A tyrosine in a loop of the target, an RNA polymerase sigma subunit from Actinomycetes, is the most distinctive residue of the site considered here. In the starting antibody Fv, methionine and phenylalanine side chains from the heavy chain gather around it.

The target sequence, which may be a single domain of the protein, is: MQRIVTLANAERAKAGCSPLRVNSRVQAAAQAHADDMAARNYYDHTSPDGSSAGDRMKRAGYRPGAWGENIHKSPKDPDTAMRDWMKSPGHRANILNCGYKDFGVGVNLSGNGPWWVQNFATKL

The starting design is: VH: QVQLVQSGAEVKKPGASVKVSCKASGYDINMGRLHWVRQAPGQGLEWMGYIFPNFGKTKYNEKFRGKATMTSDTSASTAYMELSSLRSDDTAVYYCARPSPDSLGLFYWGQGTTVTVSS VL: DIVMTQSPSTLSASVGDRVTITCKASQDILNLLAWYQQKPGKAPKLLISDANILESGVPSRFSGSGSGTEFTLTISSLQPDDFATYFCQQYLSVPYTFGQGTKLEIK

Computed backbone of the complex, before any changes:
Amino acid sequence: MQRIVTLANAERAKAGCSPLRVNSRVQAAAQAHADDMAARNYYDHTSPDGSSAGDRMKRAGYRPGAWGENIHKSPKDPDTAMRDWMKSPGHRANILNCGYKDFGVGVNLSGNGPWWVQNFATKL
Amino acid sequence: QVQLVQSGAEVKKPGASVKVSCKASGYDINMGRLHWVRQAPGQGLEWMGYIFPNFGKTKYNEKFRGKATMTSDTSASTAYMELSSLRSDDTAVYYCARPSPDSLGLFYWGQGTTVTVSS
Amino acid sequence: DIVMTQSPSTLSASVGDRVTITCKASQDILNLLAWYQQKPGKAPKLLISDANILESGVPSRFSGSGSGTEFTLTISSLQPDDFATYFCQQYLSVPYTFGQGTKLEIK
Repeated sequence: MQRIVTLANAERAKAGCSPLRVNSRVQAAAQAHADDMAARNYYDHTSPDGSSAGDRMKRAGYRPGAWGENIHKSPKDPDTAMRDWMKSPGHRANILNCGYKDFGVGVNLSGNGPWWVQNFATKL
Repeated sequence: QVQLVQSGAEVKKPGASVKVSCKASGYDINMGRLHWVRQAPGQGLEWMGYIFPNFGKTKYNEKFRGKATMTSDTSASTAYMELSSLRSDDTAVYYCARPSPDSLGLFYWGQGTTVTVSS
Repeated sequence: DIVMTQSPSTLSASVGDRVTITCKASQDILNLLAWYQQKPGKAPKLLISDANILESGVPSRFSGSGSGTEFTLTISSLQPDDFATYFCQQYLSVPYTFGQGTKLEIK
């Protein structure tokens, strides 16, 4: 979701961080989690099989050294999702963590959502 | 308002079992994991495991495998933890707890259930 | 299992003091650490998540820092209400272990 990438990097620029780079494997992990939460109707950083965001990134072929995840449910558009994340201290801290280099966004617009995922990482 | 309300205190003899309940309100218990934490008298906190109610999936701290059994009744918005073959060192306060959607820290806690095992 | 070791085990301090409690992990846990406050007879209260994120409603005199294997909880000016036991917890991997606790006593 390009709008989320643009908005996240705008906030990082205000904070003096380098921009996040979209990584296709981190993106695949984020999208898979958004899709799974929608399909199985749960809202948790941990998948039902016990997988963390880090585990999902590894499964997608990325080797995370450090990682983070933001999730959100219900916002109808990316601007609202970003505003809500920036109001939440924990979500905001992930976006503004200058140590993260790689990024991926997952979005699922199913009627029981929408579902929004941000995955943040640095390579191992 | 998210609330976790636990069943009342229990006094049991060694060898018995006990089933502690944790009733959730203010959120859908099916949406995420519910954790169990114990605290023996004068001791620290000890993570026992979690259940993912919608899926019946559990993860146990290996220390409690075979001792604790975590289940749920999603239609009643209630999670359960059963302790079997009770011993005096199972005397503790047992808490249910869960994170908020914003982080993995355990933000919501039940009031605790005291289980006393004595002869 | 990831072992979480707190120090000190007991801390005595006066109102107004700056106090620091440390928590050391037996392996790298990134920033996946919470701090809890527990008063006698009460359930724990989440103070800090992800090492340094202050939870809603927690006084600003509380702060957290650290990453990797070493973490600190700081109370900048101790108040009478801060008499309690403090626990760290890691949530990188199961079992999500707690530190043994630090009892903060007011002189």

All structures here are computed, and each effect on binding is a judgement drawn from a predicted interface rather than from a measurement. Binder residues carry H: or L: for the heavy or light chain, and target residues have no prefix. Numbering is sequential along each chain and follows no antibody scheme.

The tyrosine, Y42, belongs to the stretch from R40 to P48 that the heavy chain covers. CDR-H3 also reaches H91, while the light chain meets W67, P89 and A93. Each variant is made from the baseline, the best design so far, and compared with it.

## Variant 1: H:F52Y

H:F52Y adds a hydroxyl to a CDR-H2 ring that rests against Y42, D44 and P48. Judged against the baseline, the variant's predicted hold on the target is far looser. No reliable pose emerges, so its contacts cannot be described. One possibility is that the hydroxyl finds neither room nor a polar partner.

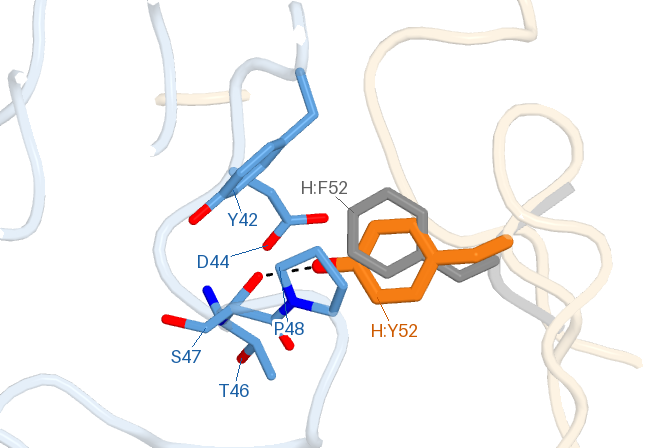
H:F52Y beside Y42, D44, T46, S47 and P48, with the old side chain in gray, the new one in orange and target residues in blue. Throughout, dashed lines are the polar contacts of just the one model drawn; only those that persist from model to model count as bonds in the text.

## Variant 2: H:N54R

H:N54R replaces a CDR-H2 asparagine that only grazes R40 and N41. It would seem that the change leaves predicted affinity far higher, and the variant becomes the baseline. The arginine lies against N41 and hydrogen bonds to its backbone. Its length probably brings a donor to a carbonyl that asparagine cannot readily reach.

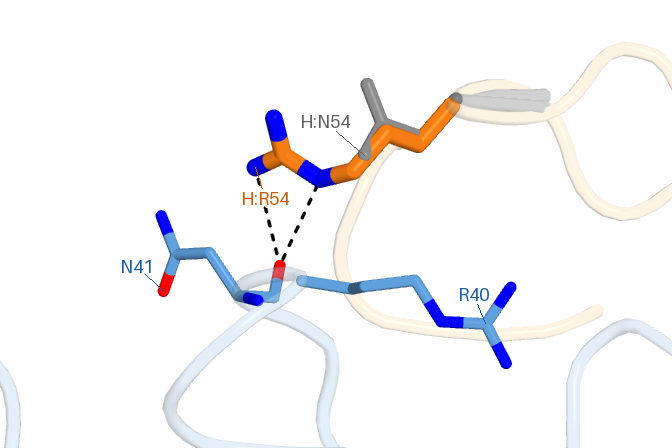
H:N54R beside target residues R40 and N41.

## Variant 3: H:M31K

H:M31K alters the CDR-H1 methionine that contacts Y42, Y43 and K73 and shares a backbone hydrogen bond with Y43. Set against the baseline, the variant is predicted to be a far weaker binder. Lysine preserves the tyrosine contacts and hydrogen bonds to N41, while H:D102 gains a bond to H91. However, the new positive charge sits close to K73, and repulsion likely outweighs these gains.

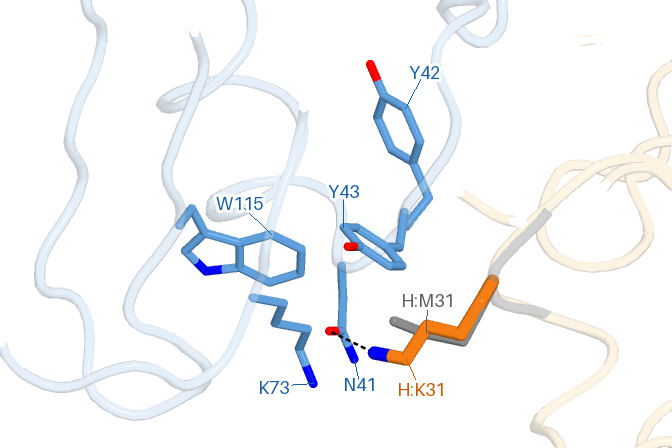
H:M31K among target residues N41, Y42, Y43, K73 and W115.

## Variant 4: H:D102N

H:D102N neutralizes a CDR-H3 aspartate that lies against H91. The variant is computed to perform far worse than the baseline. Asparagine still meets H91, and elsewhere H:K57 gains contact with P48 while L:L30 leaves W67. Since the side chain hardly changes shape, the lost charge may matter, although the local contacts do not explain the result.

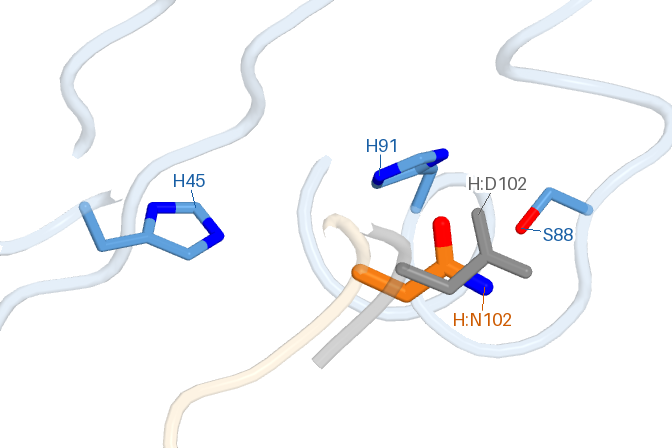
H:D102N with target residues H45, S88 and H91.

## Variant 5: H:F55L

H:F55L removes a CDR-H2 ring that packs against R40, Y42 and P48. The modelled hold on the target is looser than the baseline's. Leucine retains only P48. Nearby, H:F52 picks up S47, and the H:R54 hydrogen bond moves from the backbone of N41 to that of R40. A branched aliphatic group apparently cannot span the surface that a flat ring covers.

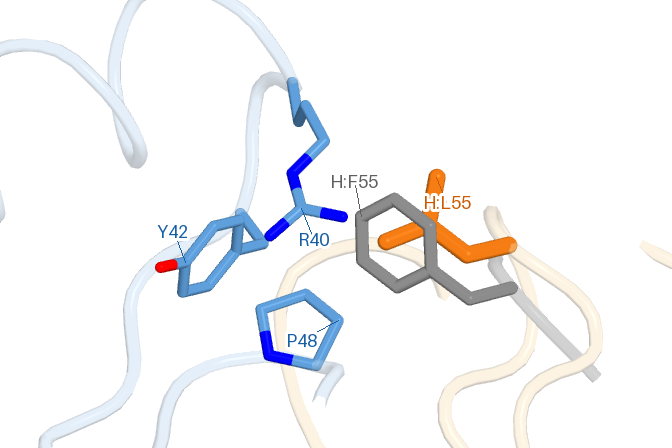
H:F55L beside target residues R40, Y42 and P48.

## Variant 6: H:F52W

H:F52W enlarges the CDR-H2 ring that meets Y42, D44 and P48. The change appears to leave computed affinity far lower. Tryptophan keeps those partners and adds T46 and S47, while H:M31 reaches N41 and H:K57 reaches P48. Yet H:R33 loses both its backbone hydrogen bond to D44 and its packing there. The indole probably crowds this pairing, which would fit the tyrosine result if there is room for nothing larger than phenylalanine.

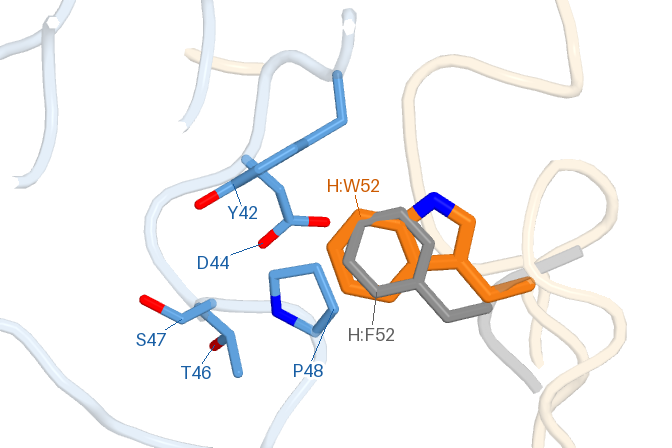
H:F52W with target residues Y42, D44, T46, S47 and P48.

## Variant 7: H:F55Y

H:F55Y puts a hydroxyl on the CDR-H2 ring lying against R40, Y42 and P48. The variant is expected to be a far weaker binder than the baseline. Its placement on the target is too uncertain for contacts to explain why, but the result suggests that aromaticity alone is insufficient and that a polar tip is poorly accommodated.

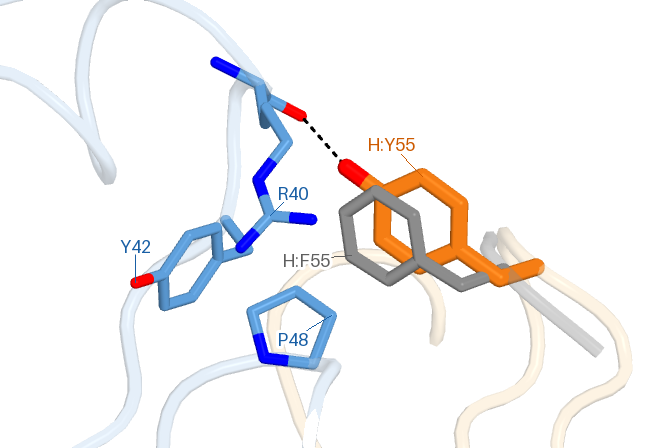
H:F55Y with target residues R40, Y42 and P48.

## Variant 8: H:K57Y

H:K57Y replaces a CDR-H2 lysine that merely brushes P48. In the prediction, the variant performs far worse than the baseline. Tyrosine settles against P48, but H:R33 exchanges its T46 hydrogen bond for bonds to the backbone of T46, S47 and P48, and neither it nor H:F52 still packs against D44. The added contact seems to come at the expense of the fit around D44.

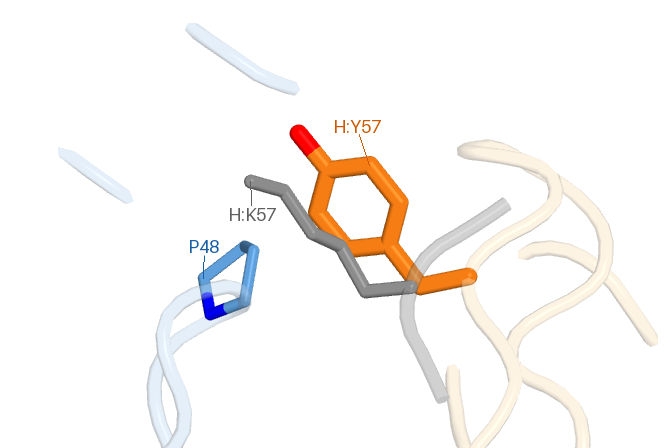
H:K57Y beside target residue P48.

## Variant 9: H:F55N

H:F55N substitutes a small amide for the CDR-H2 ring that spans R40, Y42 and P48. Relative to the baseline, the computed hold is far looser. Asparagine only skims P48 and D49, and the pose shifts: H:M31 leaves Y42, while H:R33 and H:F52 lose their packing with D44. Together with leucine and tyrosine, this points to a need for a broad, wholly nonpolar ring.

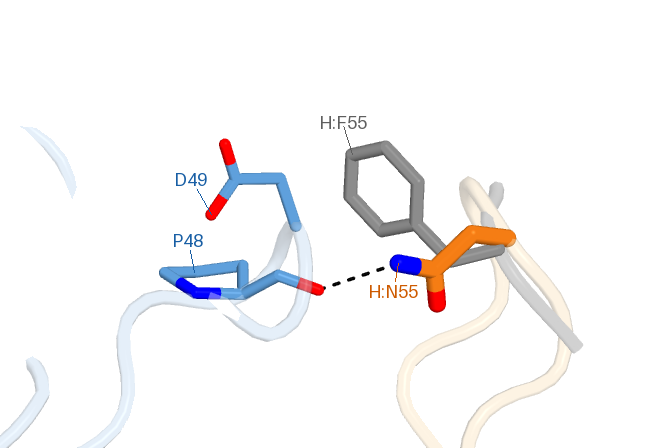
H:F55N near target residues P48 and D49, with the old binder laid onto the new pose.

## Variant 10: H:G32D

H:G32D adds an acidic side chain in CDR-H1, where glycine makes only marginal contact with Y43 and D44. This would seem to leave predicted affinity far lower. The binder adopts a different pose, in which the aspartate forms a salt bridge with R25, outside the original site. Added bulk or a negative charge near D44 may make the original arrangement untenable.

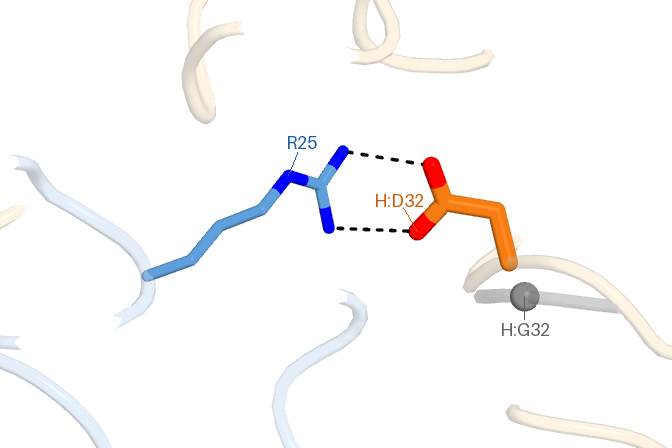
H:G32D and target residue R25, with the old binder superposed on the new pose.

## Variant 11: L:I53V

L:I53V shortens a CDR-L2 side chain that touches the helical residues P89 and A93. Set against the baseline, the variant is a stronger predicted binder, and the change is carried forward alongside H:N54R. Valine keeps P89 and gives up A93. The smaller group may sit more easily against the helix, although the contacts alone do not account for the gain.

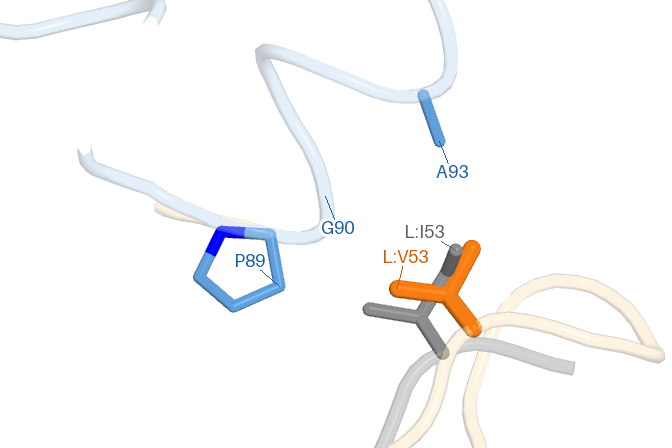
L:I53V beside target residues P89, G90 and A93.

## Variant 12: H:D102N

H:D102N recurs on the new baseline, where the aspartate hydrogen bonds to S88 as well as touching H91. The variant is predicted to perform far worse than this baseline. Asparagine holds the S88 bond but loses H91. A large penalty in both backgrounds, with different contacts lost, suggests that the carboxylate itself matters.

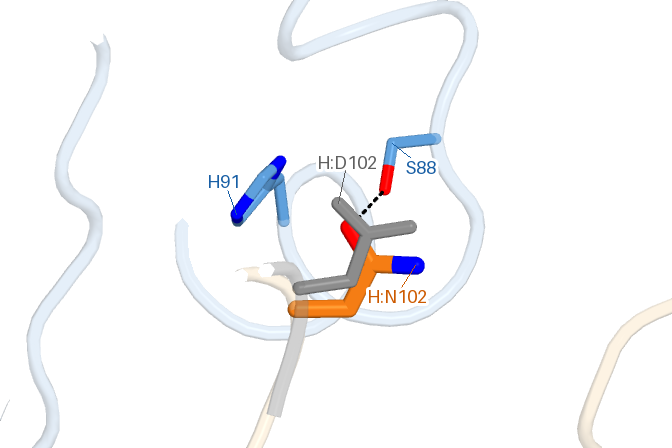
H:D102N with target residues S88 and H91.

## Variant 13: L:L32P

L:L32P places proline in CDR-L1, where leucine leans on W67. Judged against the baseline, the modelled hold is far looser. Proline makes no consistent contact with the target, and L:L30 also parts from A66 and W67. Its short reach and constrained backbone probably disturb the way the loop meets this strand.

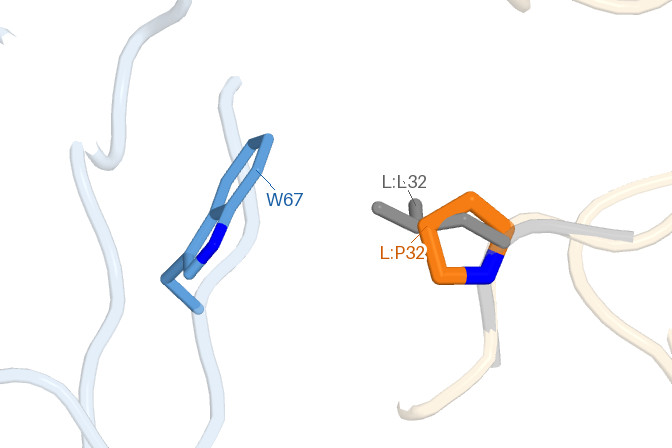
L:L32P beside target residue W67.

## Variant 14: H:D102S

H:D102S exchanges the CDR-H3 aspartate that engages S88 and H91 for a smaller, neutral residue. The change leaves expected affinity far lower. Serine contacts G90 and H91 and bonds to H91 through its own backbone, but the S88 bond is gone. Farther off, H:M31 gains W115, H:R33 switches its T46 bond to the backbone of T46 and S47, and both H:R33 and H:F52 lose packing with D44. As with asparagine, neutral hydrogen bonding seems a poor substitute for the charge.

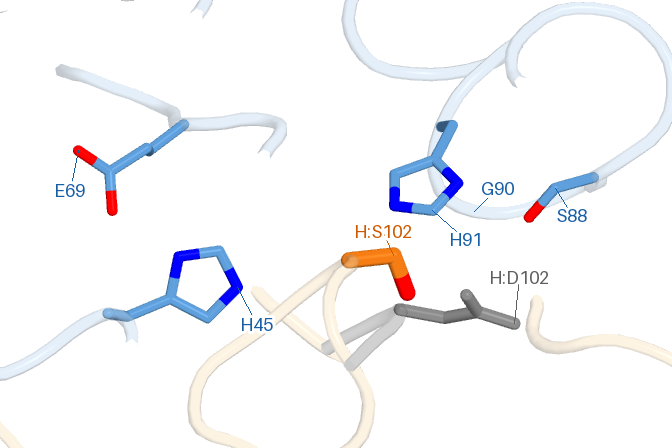
H:D102S among target residues H45, E69, S88, G90 and H91.

## Variant 15: H:S103F

H:S103F introduces a large ring at a CDR-H3 serine that scarcely reaches H45. The variant is computed to be a weaker binder than the baseline. Phenylalanine rests on G90, and the adjacent H:D102 gains a backbone hydrogen bond to H45 and a bond to H91. These additions do not explain the decline, though the bulk might strain the loop.

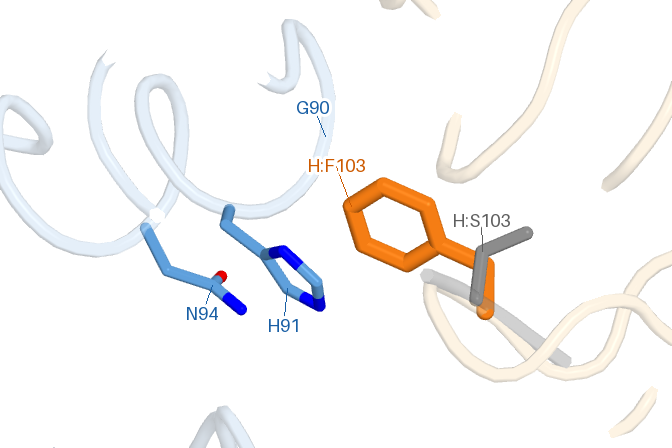
H:S103F near target residues G90, H91 and N94.

## Variant 16: H:R54E

H:R54E reverses the charge of the CDR-H2 arginine that lies along N41 and bonds to its backbone. As modelled, the variant performs far worse than the baseline. Glutamate forms a salt bridge with R40, but in a different pose. A carboxylate cannot donate a hydrogen bond to a backbone carbonyl, and its attraction to R40 may draw the binder out of position.

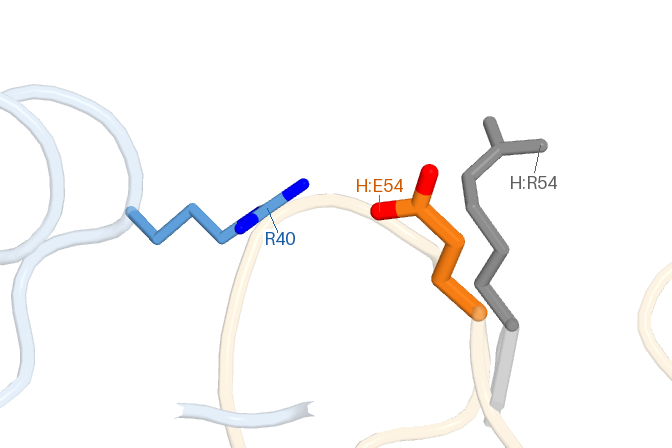
H:R54E and target residue R40, with the old binder overlaid on the new pose.

## Variant 17: L:L32K

L:L32K puts lysine in place of the CDR-L1 leucine that contacts W67. The predicted hold on the target is firmer than the baseline's, and the change is kept. Lysine still lies against W67 and also hydrogen bonds to its backbone, while L:L92 of CDR-L3 joins the packing there. Unlike proline, its flexible hydrocarbon stem can probably stand in for leucine while its amine supplies a polar link.

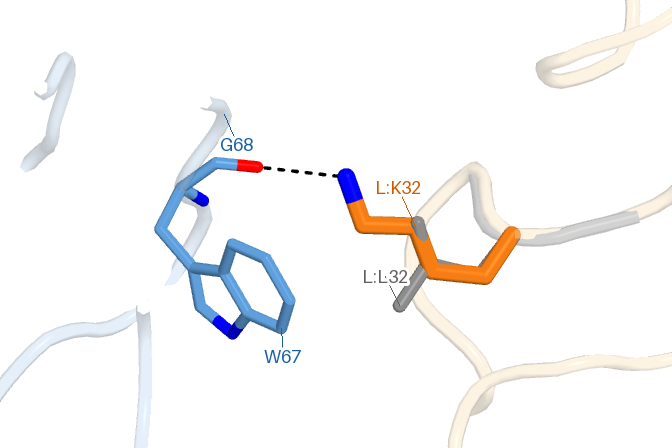
L:L32K beside target residues W67 and G68.

## What the target asks of a binder

The best design overall carries H:N54R + L:I53V + L:L32K. It is predicted to bind far better than the starting design, and its interface is modelled with confidence.

Its sequence is: VH: QVQLVQSGAEVKKPGASVKVSCKASGYDINMGRLHWVRQAPGQGLEWMGYIFPRFGKTKYNEKFRGKATMTSDTSASTAYMELSSLRSDDTAVYYCARPSPDSLGLFYWGQGTTVTVSS VL: DIVMTQSPSTLSASVGDRVTITCKASQDILNKLAWYQQKPGKAPKLLISDANVLESGVPSRFSGSGSGTEFTLTISSLQPDDFATYFCQQYLSVPYTFGQGTKLEIK

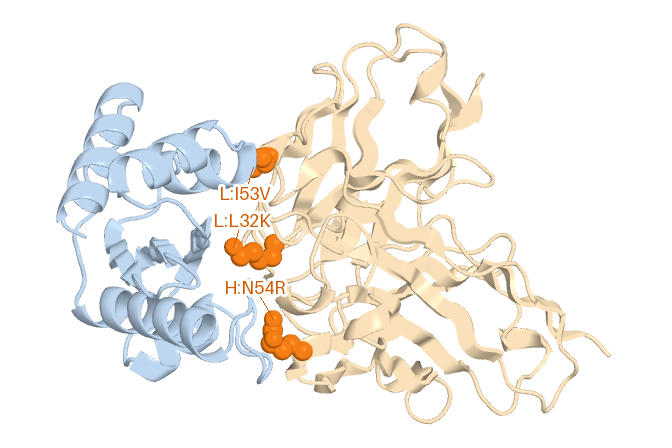
The whole final complex, with the target in pale blue, the binder in pale orange and side chains that differ from the start as orange spheres.

The predictions favor a heavy chain closely fitted to the stretch from R40 to P48. Around Y42, they prefer phenylalanine at both H:52 and H:55, and methionine to a positive charge at H:31, next to K73. They also favor glycine at H:32 and an undisturbed H:R33, which forms a salt bridge with D44 and a hydrogen bond with T46. At H:54, the preference is for a long donor able to reach the backbone of N41.

In CDR-H3, the predictions favor aspartate at H:102, near S88 and H91, and serine over a bulky ring at H:103. H:P101 and H:L104 contact Y43 and H45 respectively, but no variant tests them. In the light chain, compact valine at L:53 is preferred against P89, and lysine at L:32 suits W67, which L:L30 and L:L92 also meet.

The changes to avoid, on this computed evidence, are hydroxylating or resizing the CDR-H2 phenylalanines, introducing acids at H:32 or H:54, neutralizing H:D102 and placing proline at L:32. Extra contact is no assurance of better predicted binding: large aromatics at H:52 and H:57 touch more of the target, yet both disturb the arrangement around D44 and fare far worse.